# Substitutions in a minibinder against TsaE

The target is the bacterial tRNA threonylcarbamoyladenosine biosynthesis protein TsaE.

Target sequence: MTGILCSKGVLLQLTFSPEETERLGFELCASISKPVVVALTGDLGVGKTVFARGIAKGLGVDGRISSPSFVIMKNYKGRLPVYHIDLYRVFSLEDVPFIEDIMNSDGVVIIEWAERILDVLPEKRIDVRIEIAGDNRRRVWINDNRD

Starting binder sequence: SPEEFTEEQKELLEDLKDVKEQLEDMLEDVEEEQGASNPELQELKEEVREISFEEAEEEPELADELLEELMEQSADLQYRVMEFVFGYRRRRRQ

Computed backbone of the complex, before any changes:
């Protein structure tokens, strides 16, 4: 569970179960006290929603937390507002006309498939990339550019 | 048409119910902040309250069509509620 610090503050961690991937998202929230965008990337099924659920739980969200792939966005109340966005089915910014307003809002904005909108993502954000590293193993890259 | 929802249809229905509740909560938060006198706020609250899953749940033979209509209704309201909520909060910060 000890992370490996890469150059320029990029954190690489290996997880060996969905529960560990979720816990990593939960632990990331210890450093989140102000509004921020968390941009999640990776292939279908790698664990983006599992990581997002960890973030939301770390912010104090209770109850059902699932990917909003069909409805684009779900919002929750934690110690900060939580906006969970999944851009899997989004092909144009016209489908999400308030995405920039939400990203500049008072909450934690968790964006799955964030590579769909790279050119409008704020420079100061947290990037999380998840790759398959084996059966239940994942490679999770966390690049915190809030500063 | 199947007599029961598929797993995908069940998941979508549950997601749509979650979205309705979340929109209601967002509008209630704004009402607590500004009070109940804003006609646009009251109109949005009524439209969200009117989202009904009863027809889809009673007519599983038509579930795909009715869920698609609910998706469109929910997406439209989600869009309009977000525009209202973030527009209100942006103006308050000025």
């Amino acid at each position: 569970m000890t992370g490996i610090l890469c150059s320029k503050g990029v954190l690489l961690q290996l997880t060996f179960s969905p529960e560990e991937t979720e816990r990593l998202g939960f632990e990331l929230c210890a450093s989140i006290s102000k509004p921020v965008v968390v941009a999640l990337t990776g292939d279908l099924g790698v664990g983006k929603t599992v990581f997002a659920r960890g973030i939301a739980k770390g912010l104090g969200v209770d109850g059902r937390i699932s990917s909003p792939s069909f409805v684009i966005m779900k919002n929750y109340k934690g110690r900060l507002p939580v906006y969970h966005i999944d851009l899997y089915r989004v092909f144009s910014l016209e489908d999400v006309p308030f995405i920039e307003d939400i990203m500049n809002s008072d909450g934690v904005v968790i964006i799955e498939w964030a590579e769909r909108i790279l050119d409008v993502l704020p420079e100061k954000r947290i990037d999380v990339r998840i790759e398959i590293a084996g059966d239940n193993r994942r490679r999770v890259w966390i690049n915190d550019n809030r500063d | 048409s199947p007599e029961e929802f598929t797993e995908e249809q069940k998941e979508l229905l549950e997601d749509l119910k979650d979205v309705k509740e979340q929109l209601e909560d967002m509008l209630e938060d704004v009402e607590e902040e500004q009070g109940a006198s804003n006609p646009e706020l009251q109109e949005l609250k009524e439209e969200v309250r009117e989202i009904s899953f009863e027809e889809a749940e009673e007519e599983p033979e038509l579930a795909d069509e009715l869920l698609e209509e609910l998706m469109e209704q929910s997406a439209d309201l989600q869009y309009r509620v977000m525009e209202f909520v973030f527009g209100y909060r942006r103006r308050r910060r000025q």

Every structure and effect reported here is a computational prediction, not a measurement.

## Step 1: leucine 12 to phenylalanine

The predicted outcome of leucine 12 to phenylalanine for engagement of the target is essentially no change. In binder helix 1, Leu12 only grazes target Phe70, whereas Phe12 rests against it. Pairing these aromatic rings apparently adds little, and the starting design remains the running best.

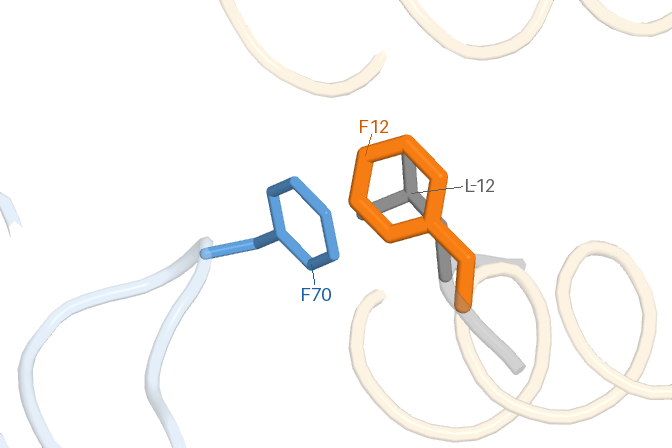
Leucine 12 to phenylalanine beside target Phe70, with the old side chain gray, the new one orange and the target blue. These views use one predicted model apiece and draw its polar contacts as dashes; a bond that most other predictions lack is treated as absent in the text.

## Step 2: aspartate 18 to glutamate, serine 74 to isoleucine, tyrosine 79 to serine

Predicted call on this trio: enhances binding. The binder's longer Glu18 keeps the salt bridges to target Arg64 and Lys74 and also lies against Lys74. In binder helix 4, position 74 has no lasting contact before or after, while Ser79 keeps the tyrosine's contact with target Phe98 but loses Pro97. Binder Met82 now reaches target Ile102. No substitution can be credited alone, and all three carry forward.

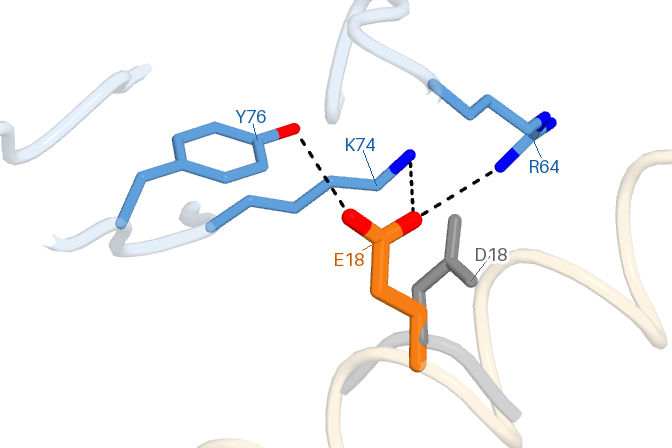
Aspartate 18 to glutamate, with target Arg64, Lys74 and Tyr76.

## Step 3: aspartate 15 to glutamate, glutamate 18 to arginine, serine 79 to histidine, phenylalanine 86 to leucine

In complex with the target, this variant is predicted to be strongly affinity-reducing. The binder cannot be placed reliably, so its new contacts are unknown. Binder Arg18 would put a positive charge where glutamate pairs with target Arg64 and Lys74, making repulsion a plausible but unisolated cause. The set is dropped.

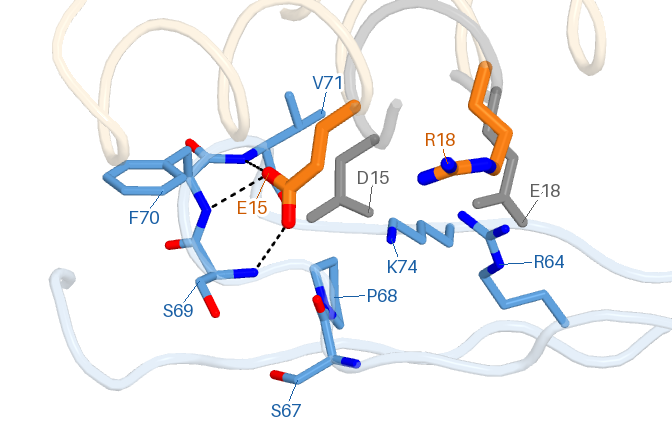
Aspartate 15 to glutamate and glutamate 18 to arginine, near target Arg64, Val71 and Lys74.

## Step 4: glutamate 14 to isoleucine, aspartate 15 to proline, aspartate 29 to glycine

The computed outcome of these substitutions is a large loss of engagement. No trustworthy bound arrangement emerges. In the running best, binder Glu14 pairs with target Arg64, binder Asp15 with Arg64 and Lys74, and binder Asp29 with Lys77. All those negative charges disappear, and proline and glycine may also destabilize helix 1. None is kept.

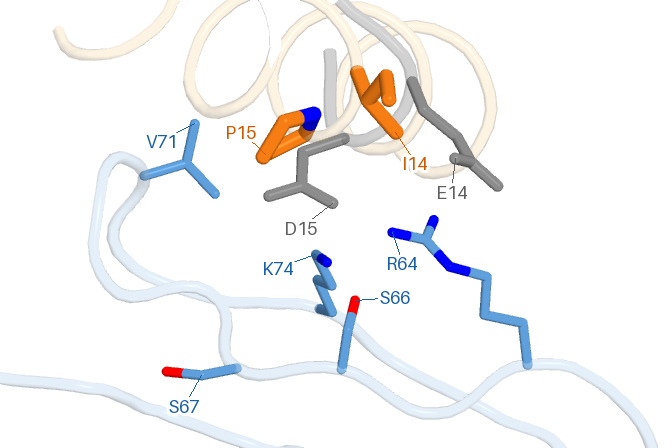
Aspartate 15 to proline and glutamate 14 to isoleucine, near target Arg64, Ser66 and Lys74.

## Step 5: glutamate 83 to leucine

Predicted call on glutamate 83 to leucine: enhances binding. In binder helix 4, Glu83 hardly reaches target Pro97 and Phe98, while Leu83 settles against both. A hydrophobic side chain probably suits these nonpolar rings better than a carboxylate, which prefers water. Leu83 joins the running best.

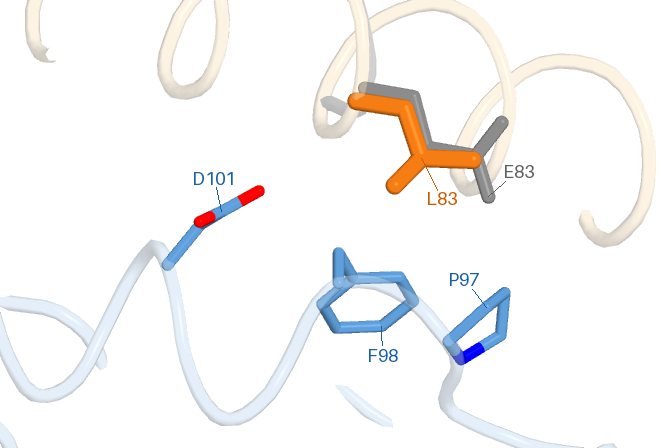
Glutamate 83 to leucine, with target Pro97, Phe98 and Asp101.

## Step 6: glutamate 18 to alanine, methionine 82 to tyrosine, glycine 87 to asparagine

This variant is modelled as a strongly affinity-reducing change. There is no dependable complex to inspect. Binder Ala18 cannot keep the salt bridges to target Arg64 and Lys74, and a rigid tyrosine may fit poorly where binder Met82 meets target Met73, Phe98 and Ile102. Binder Gly87 has no persistent contact to lose. The causes cannot be separated, and the running best stands.

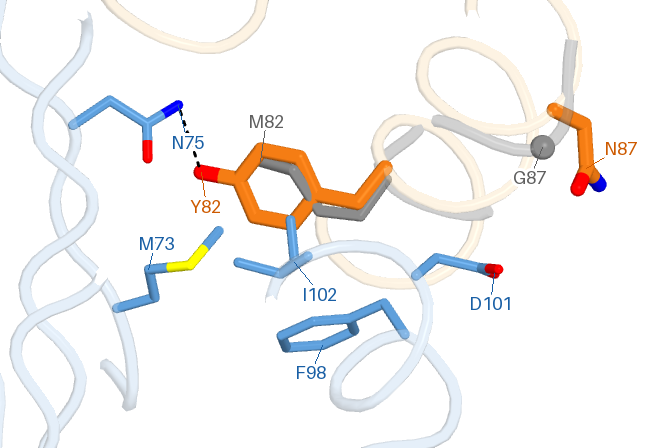
Methionine 82 to tyrosine and glycine 87 to asparagine, near target Met73, Phe98 and Ile102.

## Step 7: phenylalanine 86 to leucine

The predicted outcome of phenylalanine 86 to leucine is a large improvement in engagement. In binder helix 4, Phe86 contacts target Tyr83, Ile102 and Ser105; Leu86 sits against Asp101 and Ile102. Binder Gln78 gains packing with target Met73, while binder Ser79 and Met82 lose target Phe98 and Ile102, respectively.

The smaller side chain may let the helix seat more comfortably, though the contacts alone do not explain so large a gain. Leu86 is kept. It also appears in step 3, showing how a losing combination can conceal a useful substitution.

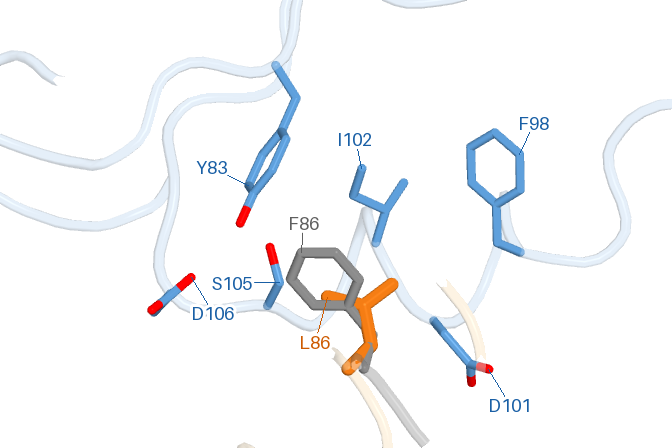
Phenylalanine 86 to leucine, with target Tyr83, Asp101, Ile102 and Ser105.

## Step 8: leucine 83 to glutamine

Predicted call on leucine 83 to glutamine: reduces binding. Binder Gln83 only brushes target Pro97 and Phe98, giving up leucine's packing. Since neutral glutamine and charged glutamate both trail leucine, the benefit likely comes from nonpolar contact rather than just removing a charge. Leu83 stays.

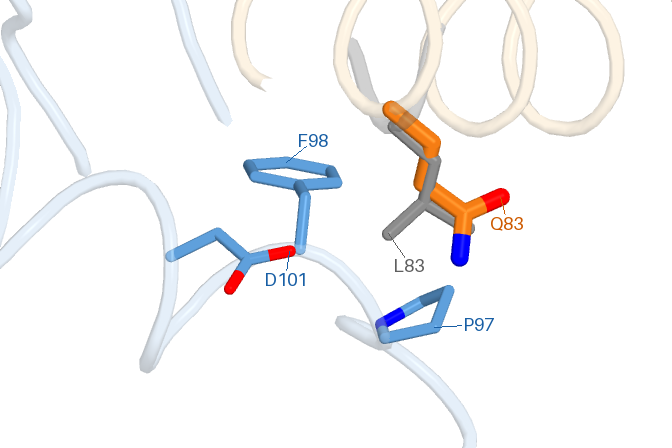
Leucine 83 to glutamine, with target Pro97, Phe98 and Asp101.

## Step 9: glutamate 11 to aspartate, aspartate 15 to asparagine, glutamate 18 to tyrosine, arginine 93 to leucine

For the modelled complex, this combination is sharply affinity-reducing. Binder Asn15 hydrogen-bonds to target Lys74 and the Ser67 backbone, and binder Tyr18 lies against target Lys74 and Tyr76 while bonding to the Asn75 backbone. Both positions lose their salt bridges to target Arg64 and Lys74, which neutral contacts apparently fail to replace. Binder positions 11 and 93 lose only glancing contacts, but its Gln22 and Met26 also give up packing. The set is discarded.

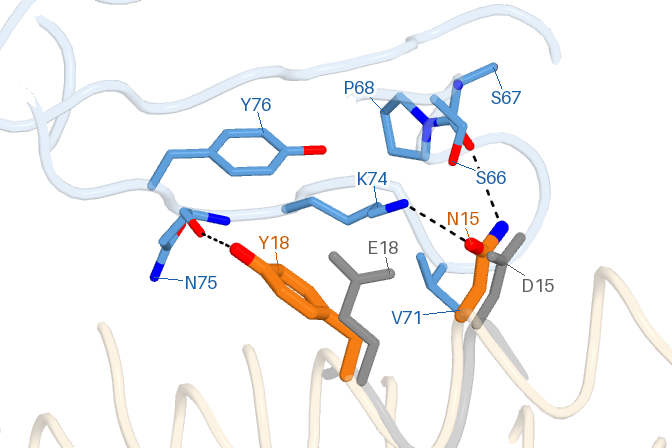
Aspartate 15 to asparagine and glutamate 18 to tyrosine, with target Ser67, Lys74, Asn75 and Tyr76.

## Step 10: glutamate 14 to leucine

The expected outcome of glutamate 14 to leucine is no appreciable change in engagement. Binder Glu14 forms a salt bridge with target Arg64, whereas Leu14 has no consistent partner. That bridge seems dispensable, perhaps because binder Asp15 and Glu18 already engage the same arginine. The running best is unchanged.

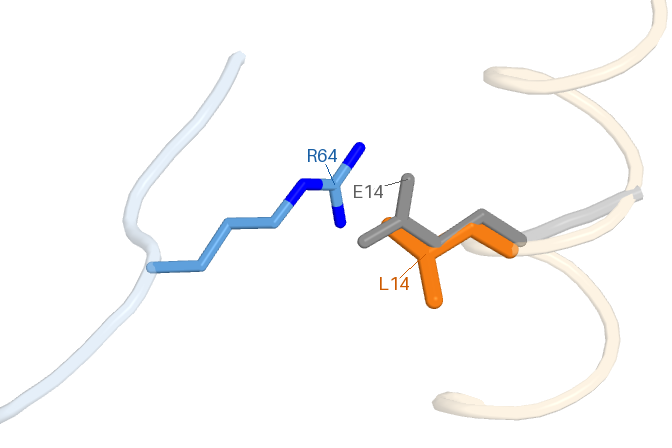
Glutamate 14 to leucine beside target Arg64.

## Step 11: methionine 26 to lysine

Predicted call on methionine 26 to lysine: reduces binding. In binder helix 1, Lys26 keeps methionine's contact with target Asn75 and adds a hydrogen bond to target Tyr83. The contacts do not explain the loss, although partly burying a charge could cost more than the bond returns. Met26 is retained.

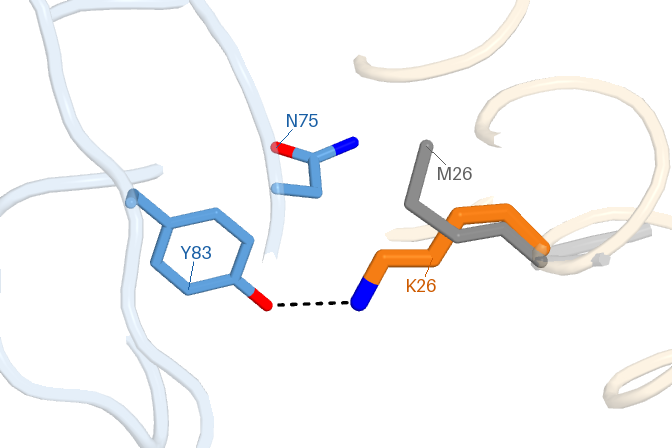
Methionine 26 to lysine, with target Asn75 and Tyr83.

## Step 12: glutamine 78 to arginine

The glutamine 78 to arginine variant is computed to be strongly affinity-reducing. In binder helix 4, Gln78 touches target Met73 and hydrogen-bonds to its backbone. Arg78 keeps this, adding a bond to the target's Val71 backbone and contact with Phe98, but binder Leu83 loses target Pro97. The longer, charged side chain may unsettle a largely nonpolar patch. Gln78 stays.

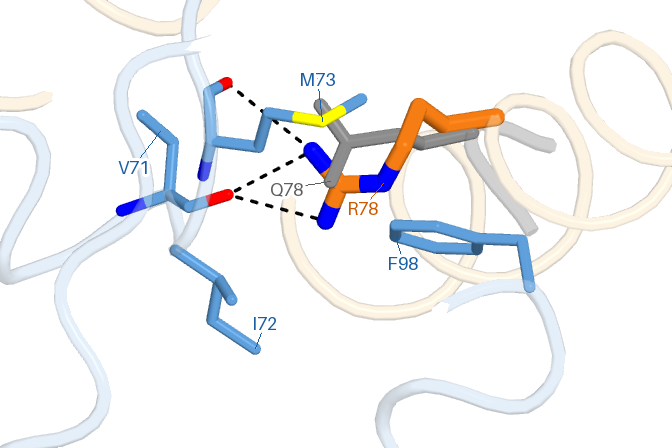
Glutamine 78 to arginine, with target Val71, Ile72, Met73 and Phe98.

## Step 13: serine 79 to valine

The predicted outcome of serine 79 to valine is a loss of engagement. Binder Ser79 contacts target Pro97 in the running best, and Val79 reaches Phe98 as well. The added contact does not account for the result; a branched side chain may sit awkwardly in this stretch of helix. Ser79 remains.

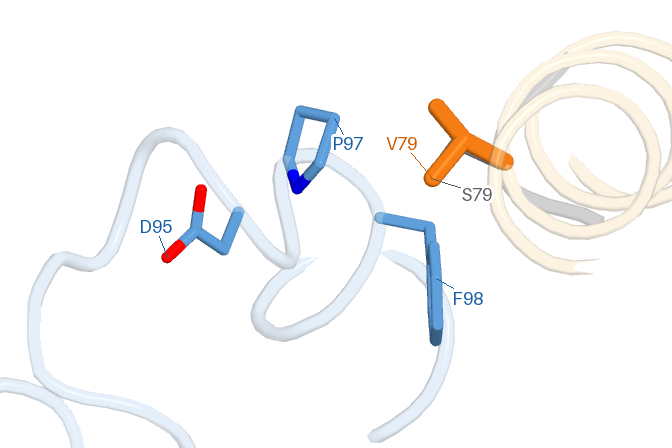
Serine 79 to valine, with target Asp95, Pro97 and Phe98.

## Step 14: aspartate 15 to proline

Predicted call on aspartate 15 to proline: greatly reduces binding. Binder Pro15 touches target Phe70 and Val71 but lacks aspartate's salt bridges to Arg64 and Lys74. Binder Glu18 also loses its bridge to target Arg64. Lost charge and a distorted helix could both contribute, and proline is rejected.

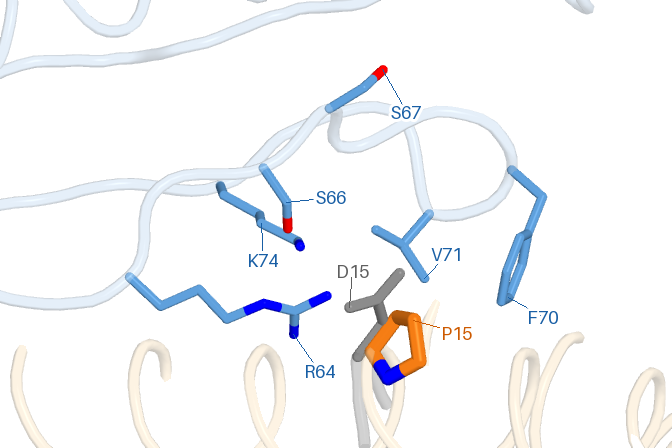
Aspartate 15 to proline, with target Arg64, Phe70, Val71 and Lys74.

## Step 15: aspartate 15 to alanine

In the modelled complex, aspartate 15 to alanine is strongly affinity-reducing. Binder Ala15 loses the salt bridges and scarcely meets target Val71 and Lys74. Alanine favors helices, so this points to the missing acidic side chain as reason enough for a large loss. Asp15 stays.

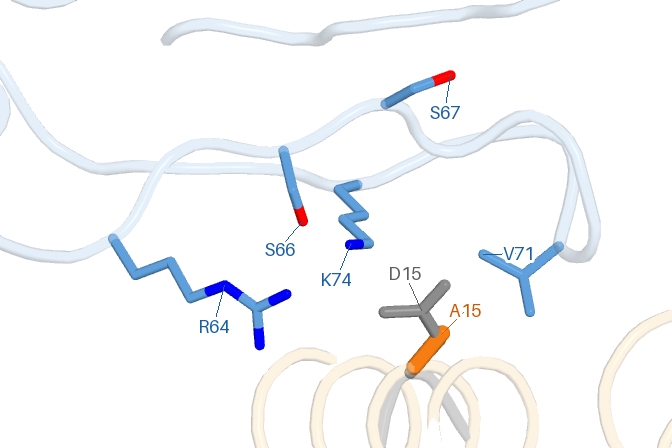
Aspartate 15 to alanine, with target Arg64, Val71 and Lys74.

## Step 16: aspartate 15 to glutamate

The computed outcome of aspartate 15 to glutamate is about the same engagement. Binder Glu15 gives up the salt bridges, lies along the target loop from Pro68 to Val71, and hydrogen-bonds to the backbone of Ser69, Phe70 and Val71. The longer acid appears to compensate by finding other partners for its carboxylate. The running best keeps Asp15.

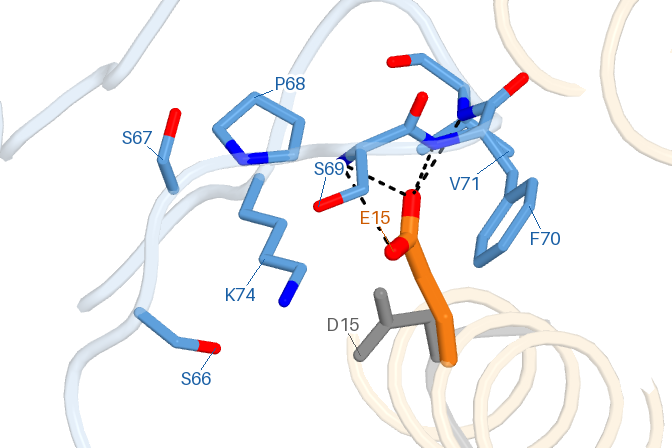
Aspartate 15 to glutamate, with target Ser66 through Val71 and Lys74.

## Step 17: aspartate 15 to tyrosine, glutamate 18 to serine, arginine 93 to alanine

Predicted call on these three: greatly reduces binding. Binder Tyr15 hydrogen-bonds to the target backbone at Pro68 and Val71, but binder Ser18 only skims target Lys74, and neither retains a salt bridge. Binder Val19 loses target Val71, and binder position 93 loses its faint contacts. As in step 9, removing both acids is the likeliest cause. Nothing carries forward.

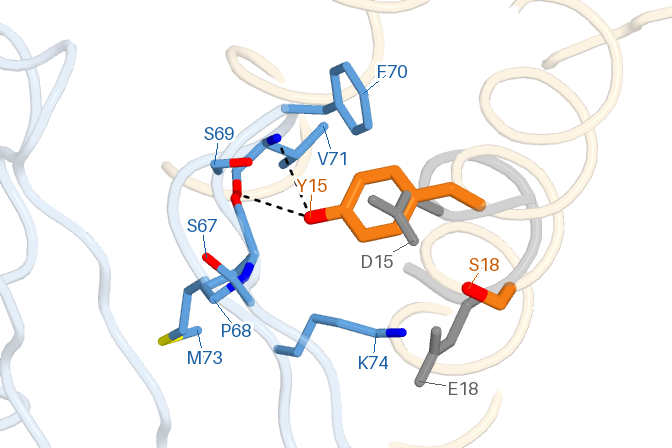
Aspartate 15 to tyrosine and glutamate 18 to serine, with target Pro68, Phe70, Val71 and Lys74.

## Step 18: glutamate 14 to leucine, methionine 26 to leucine, methionine 71 to valine, alanine 75 to arginine

For the binder in complex with the target, this variant is predicted to be affinity-enhancing. In binder helix 4, Arg75 reaches target Ile72 where alanine has no stable contact, while Val71 largely withdraws from target Phe70. In helix 1, Leu14 touches target Arg64 without glutamate's salt bridge, and Leu26 preserves contact with target Asn75. Binder Glu11 gains a bridge to target Arg64, and binder Gln78 meets target Phe98.

Leu14 alone is neutral in step 10, suggesting that the gain needs one or more of the others. All four are kept.

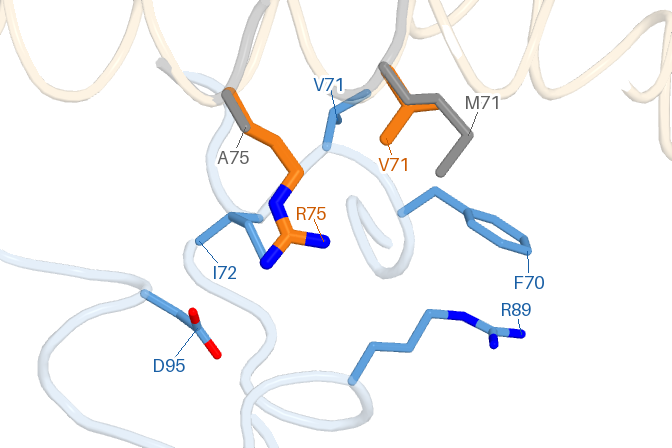
Alanine 75 to arginine and methionine 71 to valine, near target Phe70, Ile72, Arg89 and Asp95.

## The resulting design

The overall best is the step 18 design, predicted to bind far better than the start, with a confidently modelled interface. Its new residues are Leu14, Glu18, Leu26, Val71, Ile74, Arg75, Ser79, Leu83 and Leu86.

Final binder sequence: SPEEFTEEQKELLLDLKEVKEQLEDLLEDVEEEQGASNPELQELKEEVREISFEEAEEEPELADELLEELVEQIRDLQSRVMLFVLGYRRRRRQ

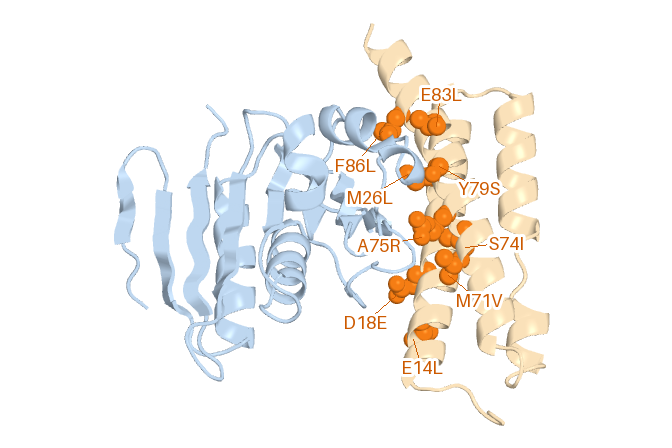
The whole final complex, with the target pale blue, the binder pale orange and side chains that differ from the start as orange spheres.

## What TsaE wants from a binder

On binder helix 1, the predictions favor acids facing target Arg64 and Lys74. Position 15 accepts aspartate or glutamate; the case for an acid at 18 rests on combined substitutions. Binder Gln22 and Asp29 extend the interface to target Asn75 and Lys77, though neither is tested alone.

On binder helix 4, they favor moderately sized hydrophobic residues: Leu83 against target Pro97 and Phe98, and Leu86 against target Asp101 and Ile102. Nearby, the binder retains Met82 against target Met73 and Phe98, and does better with neutral Gln78 bonding to the target backbone and small Ser79 beside it.

The predictions argue against stripping the acids from binder positions 15 and 18, and against lysine at 26, arginine at 78, valine at 79, polar residues at 83 and phenylalanine at 86. They favor matching local charge and size over simply adding contacts.